The target is a YCII-related domain-containing protein from Siphonobacter.

Target sequence: MQYYIQAYDFTDENALIRRMQARPAHLQRMRELKQAGHFIMGGAILSDAGAMIGSVIIMDFPEEFMLMKWLETEPYLLEKVWDRIEIKPFRQAEV

Starting nanobody, numbered sequentially along the chain: QVQLVESGGGLVQAGGSLRLSCAVSGRISSRSFMGWFRQAPGKEREFVATIARQSDLRLYADSVKGRFTISRDTAKNMVFLQMNSLKIEDTALYYCAVLPDIRFFRYYDESEYKYWGQGTQVTVSS

Folding the sequences together gives this model.
Amino acid sequence: MQYYIQAYDFTDENALIRRMQARPAHLQRMRELKQAGHFIMGGAILSDAGAMIGSVIIMDFPEEFMLMKWLETEPYLLEKVWDRIEIKPFRQAEV
Amino acid sequence: QVQLVESGGGLVQAGGSLRLSCAVSGRISSRSFMGWFRQAPGKEREFVATIARQSDLRLYADSVKGRFTISRDTAKNMVFLQMNSLKIEDTALYYCAVLPDIRFFRYYDESEYKYWGQGTQVTVSS
């Protein structure tokens, strides 16, 4: 099952600093999930001024509990980068 | 339908420890979070900790991180809060709560939690 994850960051004055500090570990985790066949695509949501303010990620897991296992180690969740998180089943269009 | 009953509160000296328990009766989704909030006299209710029902995802308020540990027993449908190195500022009524679905959440926001217990009092003395 594919999953759509949309998250928006906290908006306090230190939120972007926390994101930048956690980002190397986040990207390393994404590379590991990609090698395991779970990460499909993702990236930062940008403000009109080009600042990172959130994330969109498409993941493919055979079972929902594996998504929850990923979140146990997700640096953006653990280091309080992501404020609001939305998770939905997803079907990628074939084009 | 879903009911939550807290226990384990009491009076303890600063620096001491307590373990809170919450028994959850009724059916909750495997996608739920089970968490703890607290309310000190004259203050707003605030987030303490939450744990996913299906995994070991644990999330803590900054004020308790490193001192409190949330855990669960899925077979008994229970959630626990181990509170160590207690401070006078930890004095509050502690509530167990359930966030029923991870499809959309701010894990620290009490408005996301649908089911609530009556609370158990924790009093920390000097």
């Amino acid at each position: 099952m594919q999953y759509y994850i949309q998250a928006y960051d906290f908006t306090d004055e230190n939120a972007l600093i926390r994101r930048m500090q956690a980002r190397p570990a986040h990207l390393q985790r994404m590379r590991e999930l990609k090698q395991a066949g779970h990460f499909i695509m993702g990236g930062a949501i940008l403000s009109d001024a080009g600042a990172m303010i959130g994330s969109v990620i498409i993941m493919d897991f055979p079972e929902e509990f594996m998504l929850m296992k990923w979140l146990e180690t997700e640096p953006y969740l653990l280091e309080k980068v992501w404020d609001r998180i939305e998770i939905k089943p997803f079907r990628q269009a074939e084009v | 339908q879903v009911q939550l009953v807290e226990s384990g509160g009491g009076l303890v000296q600063a620096g001491g420890s307590l373990r809170l328990s919450c028994a959850v009766s009724g059916r909750i989704s495997s996608r739920s979070f089970m968490g703890w909030f607290r309310q000190a006299p004259g203050k707003e209710r605030e987030f303490v900790a939450t744990i996913a029902r299906q995994s070991d995802l644990r999330l803590y308020a900054d004020s308790v991180k490193g001192r409190f540990t949330i855990s669960r027993d899925t077979a008994k449908n229970m959630v626990f809060l181990q509170m160590n190195s207690l401070k006078i500022e930890d004095t509050a009524l502690y509530y167990c709560a359930v966030l029923p679905d991870i499809r959309f959440f701010r894990y620290y926001d009490e408005s996301e939690y649908k089911y609530w217990g009556q609370g158990t009092q924790v009093t920390v003395s000097s």

All structures here are computed, as is every verdict on whether a change strengthens, weakens or maintains binding; nothing is measured.

## Design 1: S30G

Ser30, in the nanobody's CDR1, makes no lasting contact with the target. Replacing it with glycine leaves predicted affinity essentially unchanged. Gly30 is equally detached, so the serine side chain seems to contribute little. The starting sequence remains the baseline.

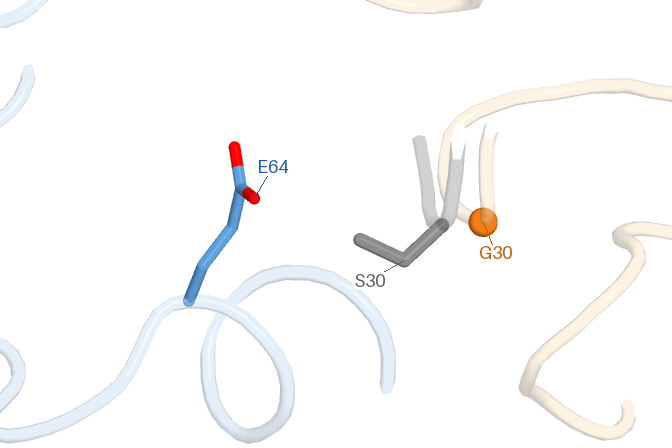
S30G near target Glu64, with the old side chain in gray, the new in orange and target residues in blue. Dashes in these pictures mark polar contacts in a single prediction; the text follows the consensus of the predictions, so the two can differ.

## Design 2: Y108H

Tyr108 of CDR3 rests against target Phe10 and Asp83 and hydrogen-bonds to the aspartate. Histidine brings a predicted gain and enters the baseline. It keeps the Phe10 contact and the hydrogen bond but no longer presses against Asp83. The smaller, more polar ring may fit better beside a carboxylate.

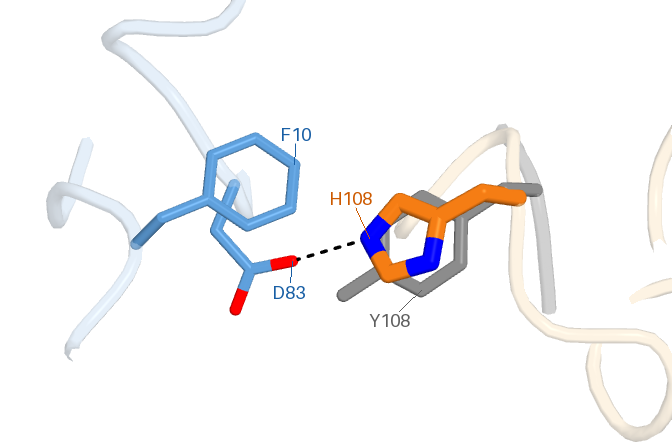
Y108H with target Phe10 and Asp83.

## Design 3: R103G/F104Y

In CDR3, Arg103 forms a main-chain hydrogen bond with target Ile87, and Phe104 lies against target Glu86. The pair of replacements scores above the baseline and is carried forward. Gly103 preserves the bond, which needs no side chain, while Tyr104 touches target Arg84 as well as Glu86. The binder's Gln54 also gains a hydrogen bond to target Glu64 and contact with Met68. Tyrosine plausibly suits this charged strand surface, though either replacement could be responsible.

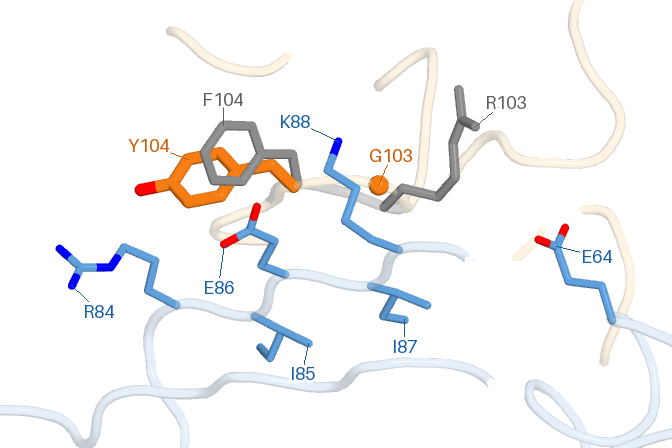
R103G/F104Y with target Glu64 and the stretch from Arg84 to Lys88.

## Design 4: Q54M/D56K

Gln54 of CDR2 hydrogen-bonds to target Glu64 and touches Met68. Asp56 makes a backbone-mediated hydrogen bond with target Glu72, despite their like charges. The predicted effect is negative, and the baseline stands. Lys56 keeps its bond and lies against Glu72 without forming a salt bridge, Met54 disengages, and the binder's Tyr107 leaves target Leu77. Removing the charge repulsion apparently fails to offset the other changes.

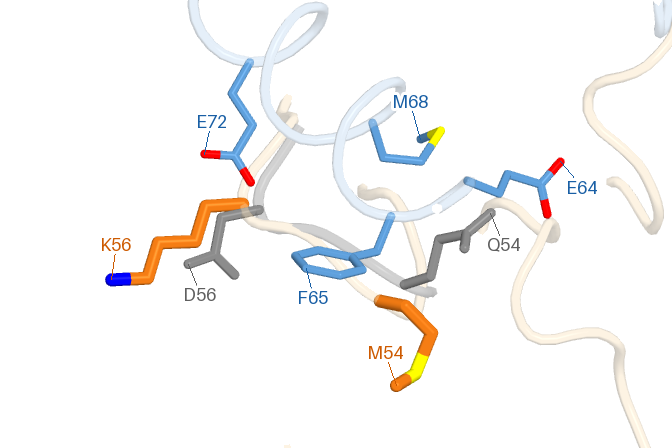
Q54M/D56K with target Glu64, Phe65, Met68 and Glu72.

## Design 5: R31H/S55H

Arg31 of CDR1 forms a salt bridge with target Glu64, and Ser55 of CDR2 sits against target Met68 and Glu72. Predicted affinity decreases sharply with the two histidines, and neither is kept. His31 offers Glu64 a hydrogen bond in place of the salt bridge. His55 touches Phe65 and Met68 instead, and the binder's Gln54 loses its contacts. Lost charge pairing, crowding against the target helix, or both may be to blame.

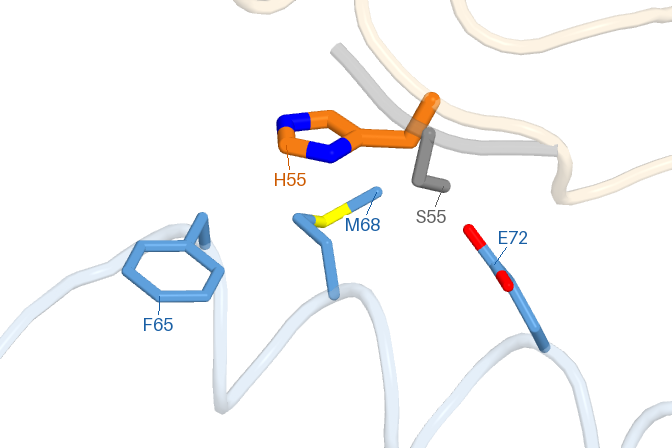
S55H with target Phe65, Met68 and Glu72.

## Design 6: F105Y

Phe105 of CDR3 engages target Ile85 through both a main-chain hydrogen bond and its ring. Adding a hydroxyl causes a large predicted loss, so phenylalanine stays. Tyr105 retains both interactions, while the binder's Phe33 meets target Met68 and Gln54 loses its bond to Glu64. The contacts alone do not account for so large a drop. The hydroxyl may be poorly accommodated among the target's nonpolar Leu77, Ile85 and Ile87.

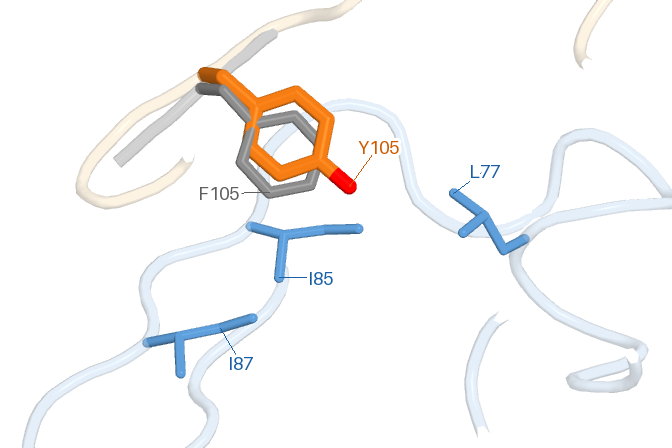
F105Y with target Leu77, Ile85 and Ile87.

## Design 7: R58K

Arg58 of CDR2 only grazes target Leu78. With lysine, the design scores level with the baseline and is not adopted. Lys58 is just as peripheral and carries the same charge. The binder's Asp56 is no longer close in charge contact with target Glu72, with no evident benefit.

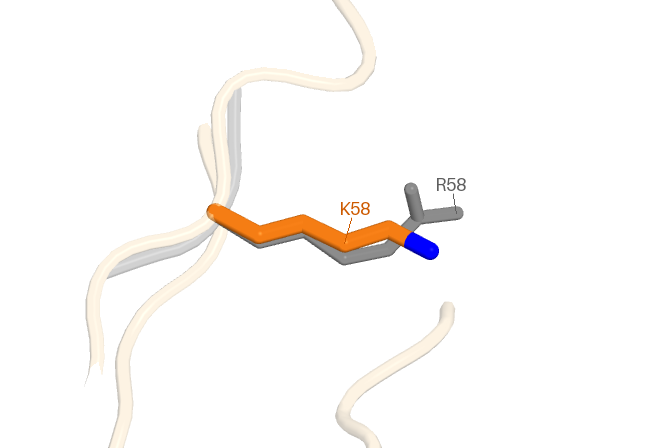
R58K, with no target residue near enough to be drawn.

## Design 8: L99H

Leu99 of CDR3 lies clear of the target. The predicted effect of histidine is neutral, and the baseline keeps leucine. His99 also stays out of the interface, which probably explains why the change in polarity is tolerated.

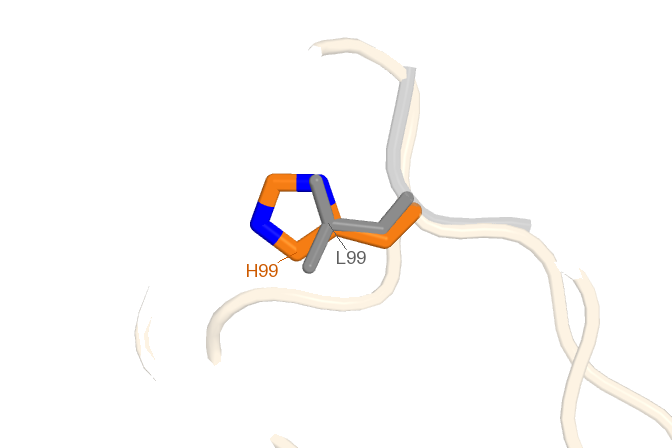
L99H, with no target residue within drawing range.

## Design 9: F105V/H108F

Phe105 bonds to and covers target Ile85, while His108 touches target Phe10 and hydrogen-bonds to Asp83. This design scores far below the baseline and is set aside. Val105 keeps the main-chain bond but loses the side-chain contact. Phe108 touches Phe10 and Lys80, yet has no polar group to offer Asp83. The binder's Asp62 also loses its salt bridge to target Lys80, and Gln54 its bond to Glu64. Both replacements remove an interaction, so the cost may be shared.

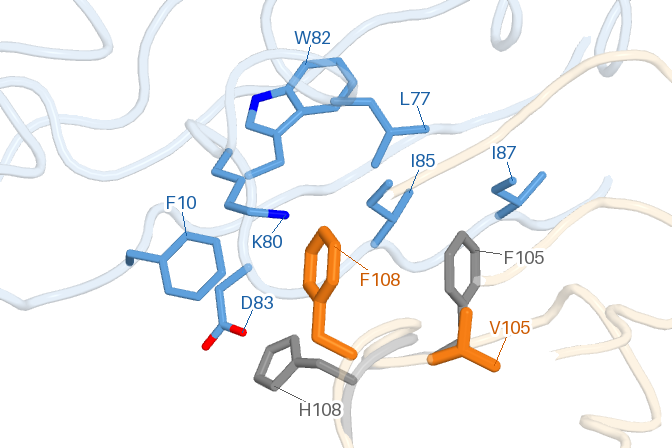
F105V/H108F with target residues including Phe10, Lys80, Asp83 and Ile85.

## Design 10: A52L

Ala52 of CDR2 scarcely reaches target Met68. With leucine, predicted affinity increases, and the design becomes the baseline. Leu52 settles against the methionine, probably filling nonpolar space that alanine leaves open. The binder's Asp56 and Leu59 gain contact with target Glu72 and Leu78, respectively. The Gln54 bond to Glu64 and the Tyr107 contact with Leu77 disappear, suggesting that neither is essential.

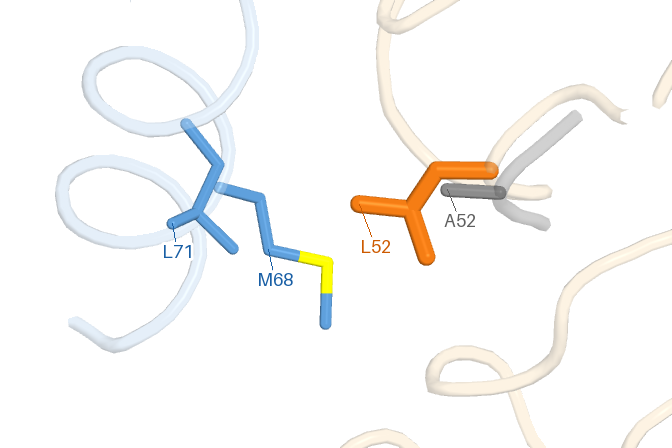
A52L with target Met68 and Leu71.

## Design 11: Q54G/R58K

Gln54 now only brushes target Met68, as Arg58 does target Leu78. The predicted effect is positive, and both replacements join the baseline. Gly54 and Lys58 remain just as marginal, so the contacts give no explanation. R58K was neutral on an earlier baseline, which hints that glycine eases the CDR2 turn, but Q54G is not tested alone.

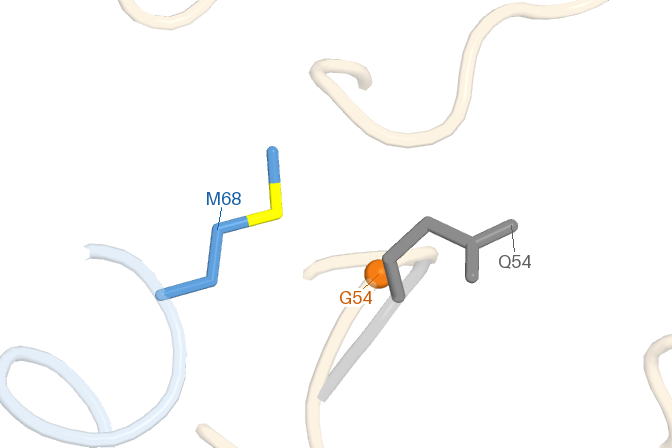
Q54G with target Met68.

## Design 12: G103F

Gly103 holds target Ile87 through a main-chain hydrogen bond. Phenylalanine gives a predicted loss and is not retained. The bond survives, but the ring finds no lasting partner. A bulky side chain may hinder the loop's fit against the target strand while adding nothing in return.

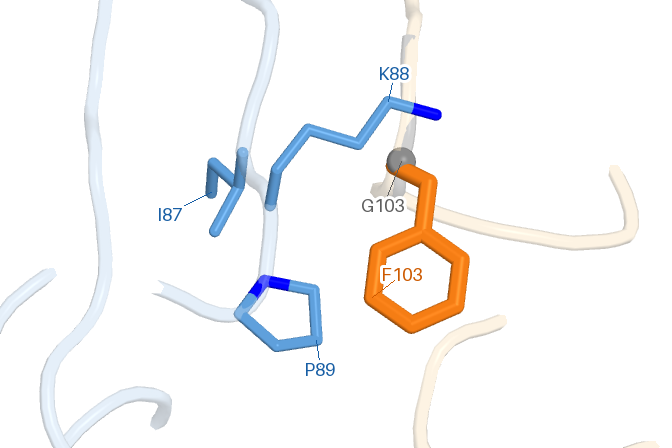
G103F with target Ile87, Lys88 and Pro89.

## Design 13: S55G/G103R

Ser55 contacts target Met68, and Gly103 bonds to the backbone of target Ile87. Together the replacements score below the baseline, which is unchanged. Gly55 gives up Met68 and only skims Glu72. The restored Arg103 makes the same backbone bond and nothing more. This is consistent with a preference for glycine at 103, although the lost serine contact could also explain it.

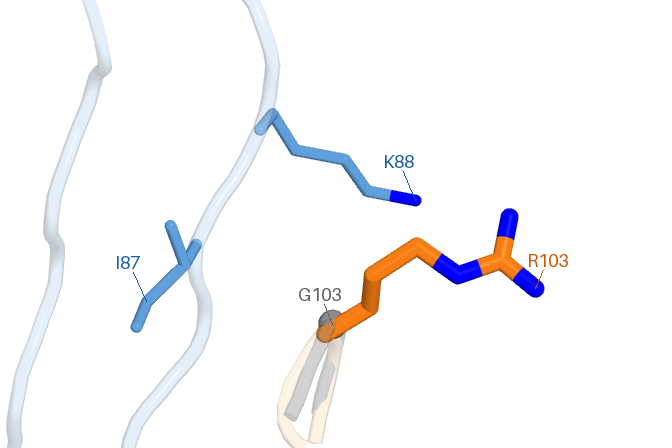
G103R with target Ile87 and Lys88.

## Design 14: L57I

Leu57 of CDR2 nestles against target Leu71 and Glu72. Predicted affinity decreases with its isomer, so leucine is kept. Ile57 touches the same residues, but the binder's Arg31 and Ser55 lose target Met68, while Ile102 gains it and Tyr107 regains Leu77. Branching closer to the backbone may shift how the loops sit on the helix.

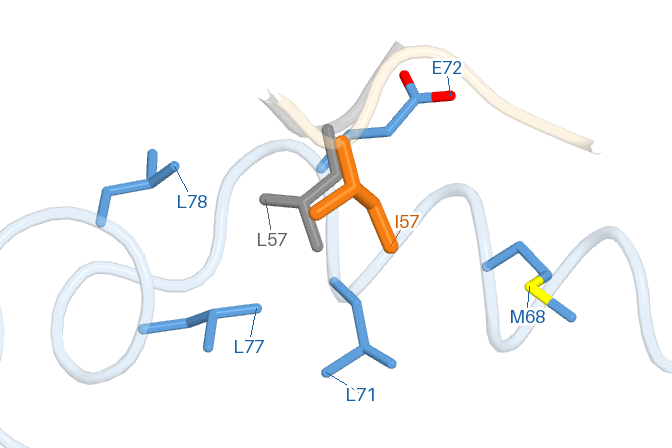
L57I with target Met68, Leu71, Glu72, Leu77 and Leu78.

## Design 15: S32A/F33L

Neither Ser32 nor Phe33 of CDR1 maintains contact with the target. The replacements bring no appreciable predicted change and are not carried forward. Both new residues also stay off the interface. The binder's Ser55 gains a hydrogen bond to the backbone of target Met68, and Leu57 reaches Leu77, so added contacts need not mean a better design.

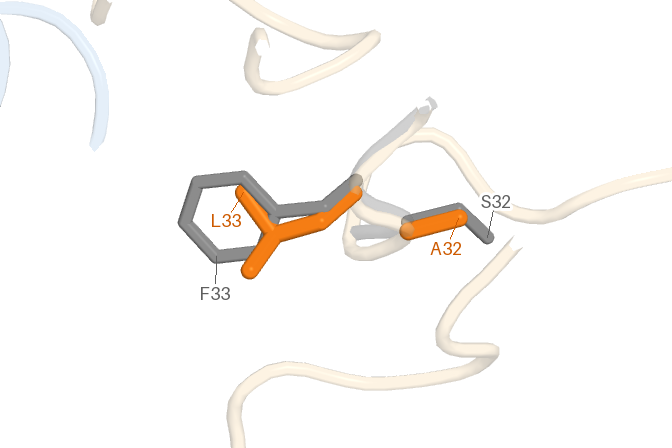
S32A/F33L, with no target residue close enough to appear.

## Design 16: R106Y

Arg106 of CDR3 lies along target Asp83 and Arg84 and forms a salt bridge with the aspartate. Tyrosine produces a predicted loss, leaving the baseline in place. It covers the same residues but cannot pair charges, the likeliest cause. New contacts from the binder's Tyr60 and Asp62 to target Lys80 do not compensate, and Leu59 slips off Leu78.

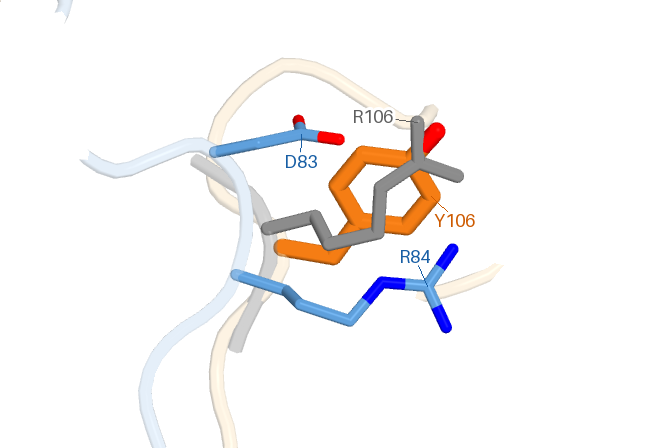
R106Y with target Asp83 and Arg84.

## Design 17: F105S/Y107F

Phe105 pairs with and lies against target Ile85, while Tyr107 lightly touches target Phe10, Leu77, Lys80 and Trp82. The predicted effect is strongly negative, and the design is dropped. Ser105 keeps only the main-chain bond, and Phe107 stays marginal, beside Trp82 and Asp83. Loss of the ring at 105 is the probable cause, in line with the valine design, though Y107F may contribute.

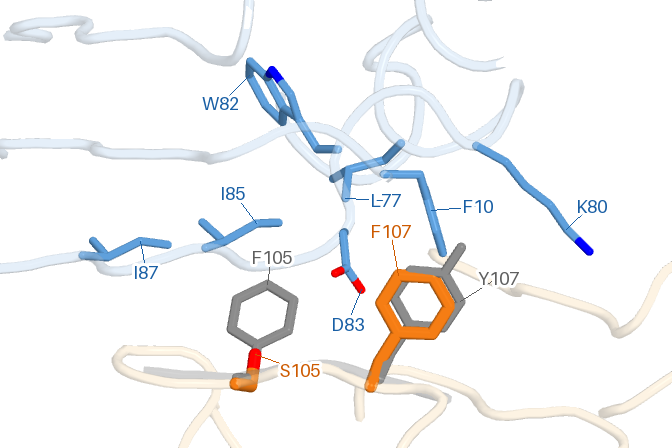
F105S/Y107F with target residues including Leu77, Trp82, Asp83 and Ile85.

## Design 18: K58T/H108Y

Lys58 sits at the fringe of target Leu78, and His108 touches target Phe10 and bonds to Asp83. The design scores below the baseline and is not kept. Thr58 remains peripheral, and Tyr108 again presses against Asp83. Elsewhere contacts are exchanged: the binder's Glu112 gains a salt bridge to target Arg84, for example, while Arg31 leaves Met68. The result agrees with the earlier preference for histidine at 108, but an effect of K58T cannot be excluded.

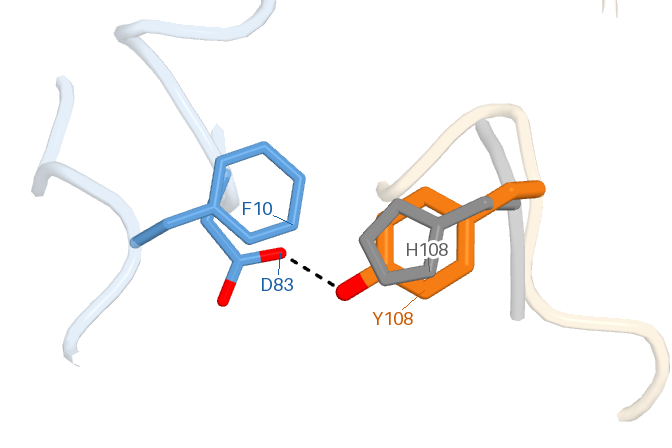
H108Y with target Phe10 and Asp83.

## What the target asks of a binder

Design 11 is the best overall. It carries A52L/Q54G/R58K/R103G/F104Y/Y108H and is predicted to bind far better than the start, with a confidently modelled interface.

Final sequence: QVQLVESGGGLVQAGGSLRLSCAVSGRISSRSFMGWFRQAPGKEREFVATILRGSDLKLYADSVKGRFTISRDTAKNMVFLQMNSLKIEDTALYYCAVLPDIGYFRYHDESEYKYWGQGTQVTVSS

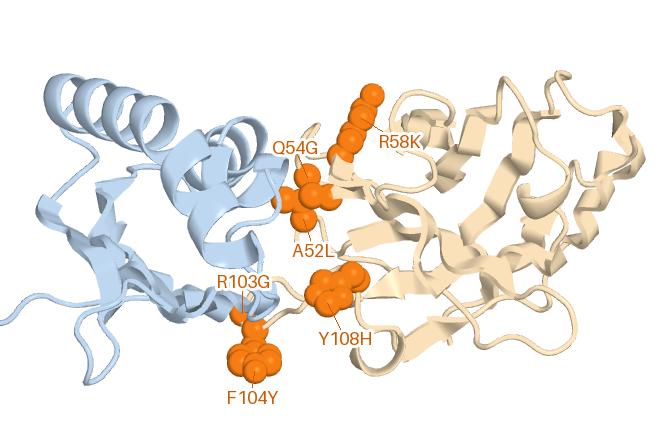
The final complex, with the target in pale blue, the binder in pale orange and side chains that differ from the start as orange spheres.

The predictions favor a CDR3 that runs along the target strand, with binder positions 103 and 105 making main-chain bonds to target Ile87 and Ile85. Phenylalanine is preferred at 105, where every design with another residue fares far worse. Glycine suits 103, alongside Tyr104 against target Glu86. Target Asp83 is best served by a positive Arg106 and a compact, hydrogen-bonding His108, which also touches Phe10.

On the target's helical face, the predictions favor leucine at binder positions 52 and 57, against Met68 and Leu71, with Leu59 covering Leu77 and Leu78. The best design also has a small serine at 55, glycine at 54, and salt bridges from Arg31 to target Glu64 and from Asp62 to target Lys80. Binder positions 30, 32, 33, 58 and 99 tolerate some change. The changes to avoid are a hydroxyl or a smaller side chain at 105, bulk at 103, isoleucine at 57, and loss of the positive charge at 106 or, less certainly, at 31.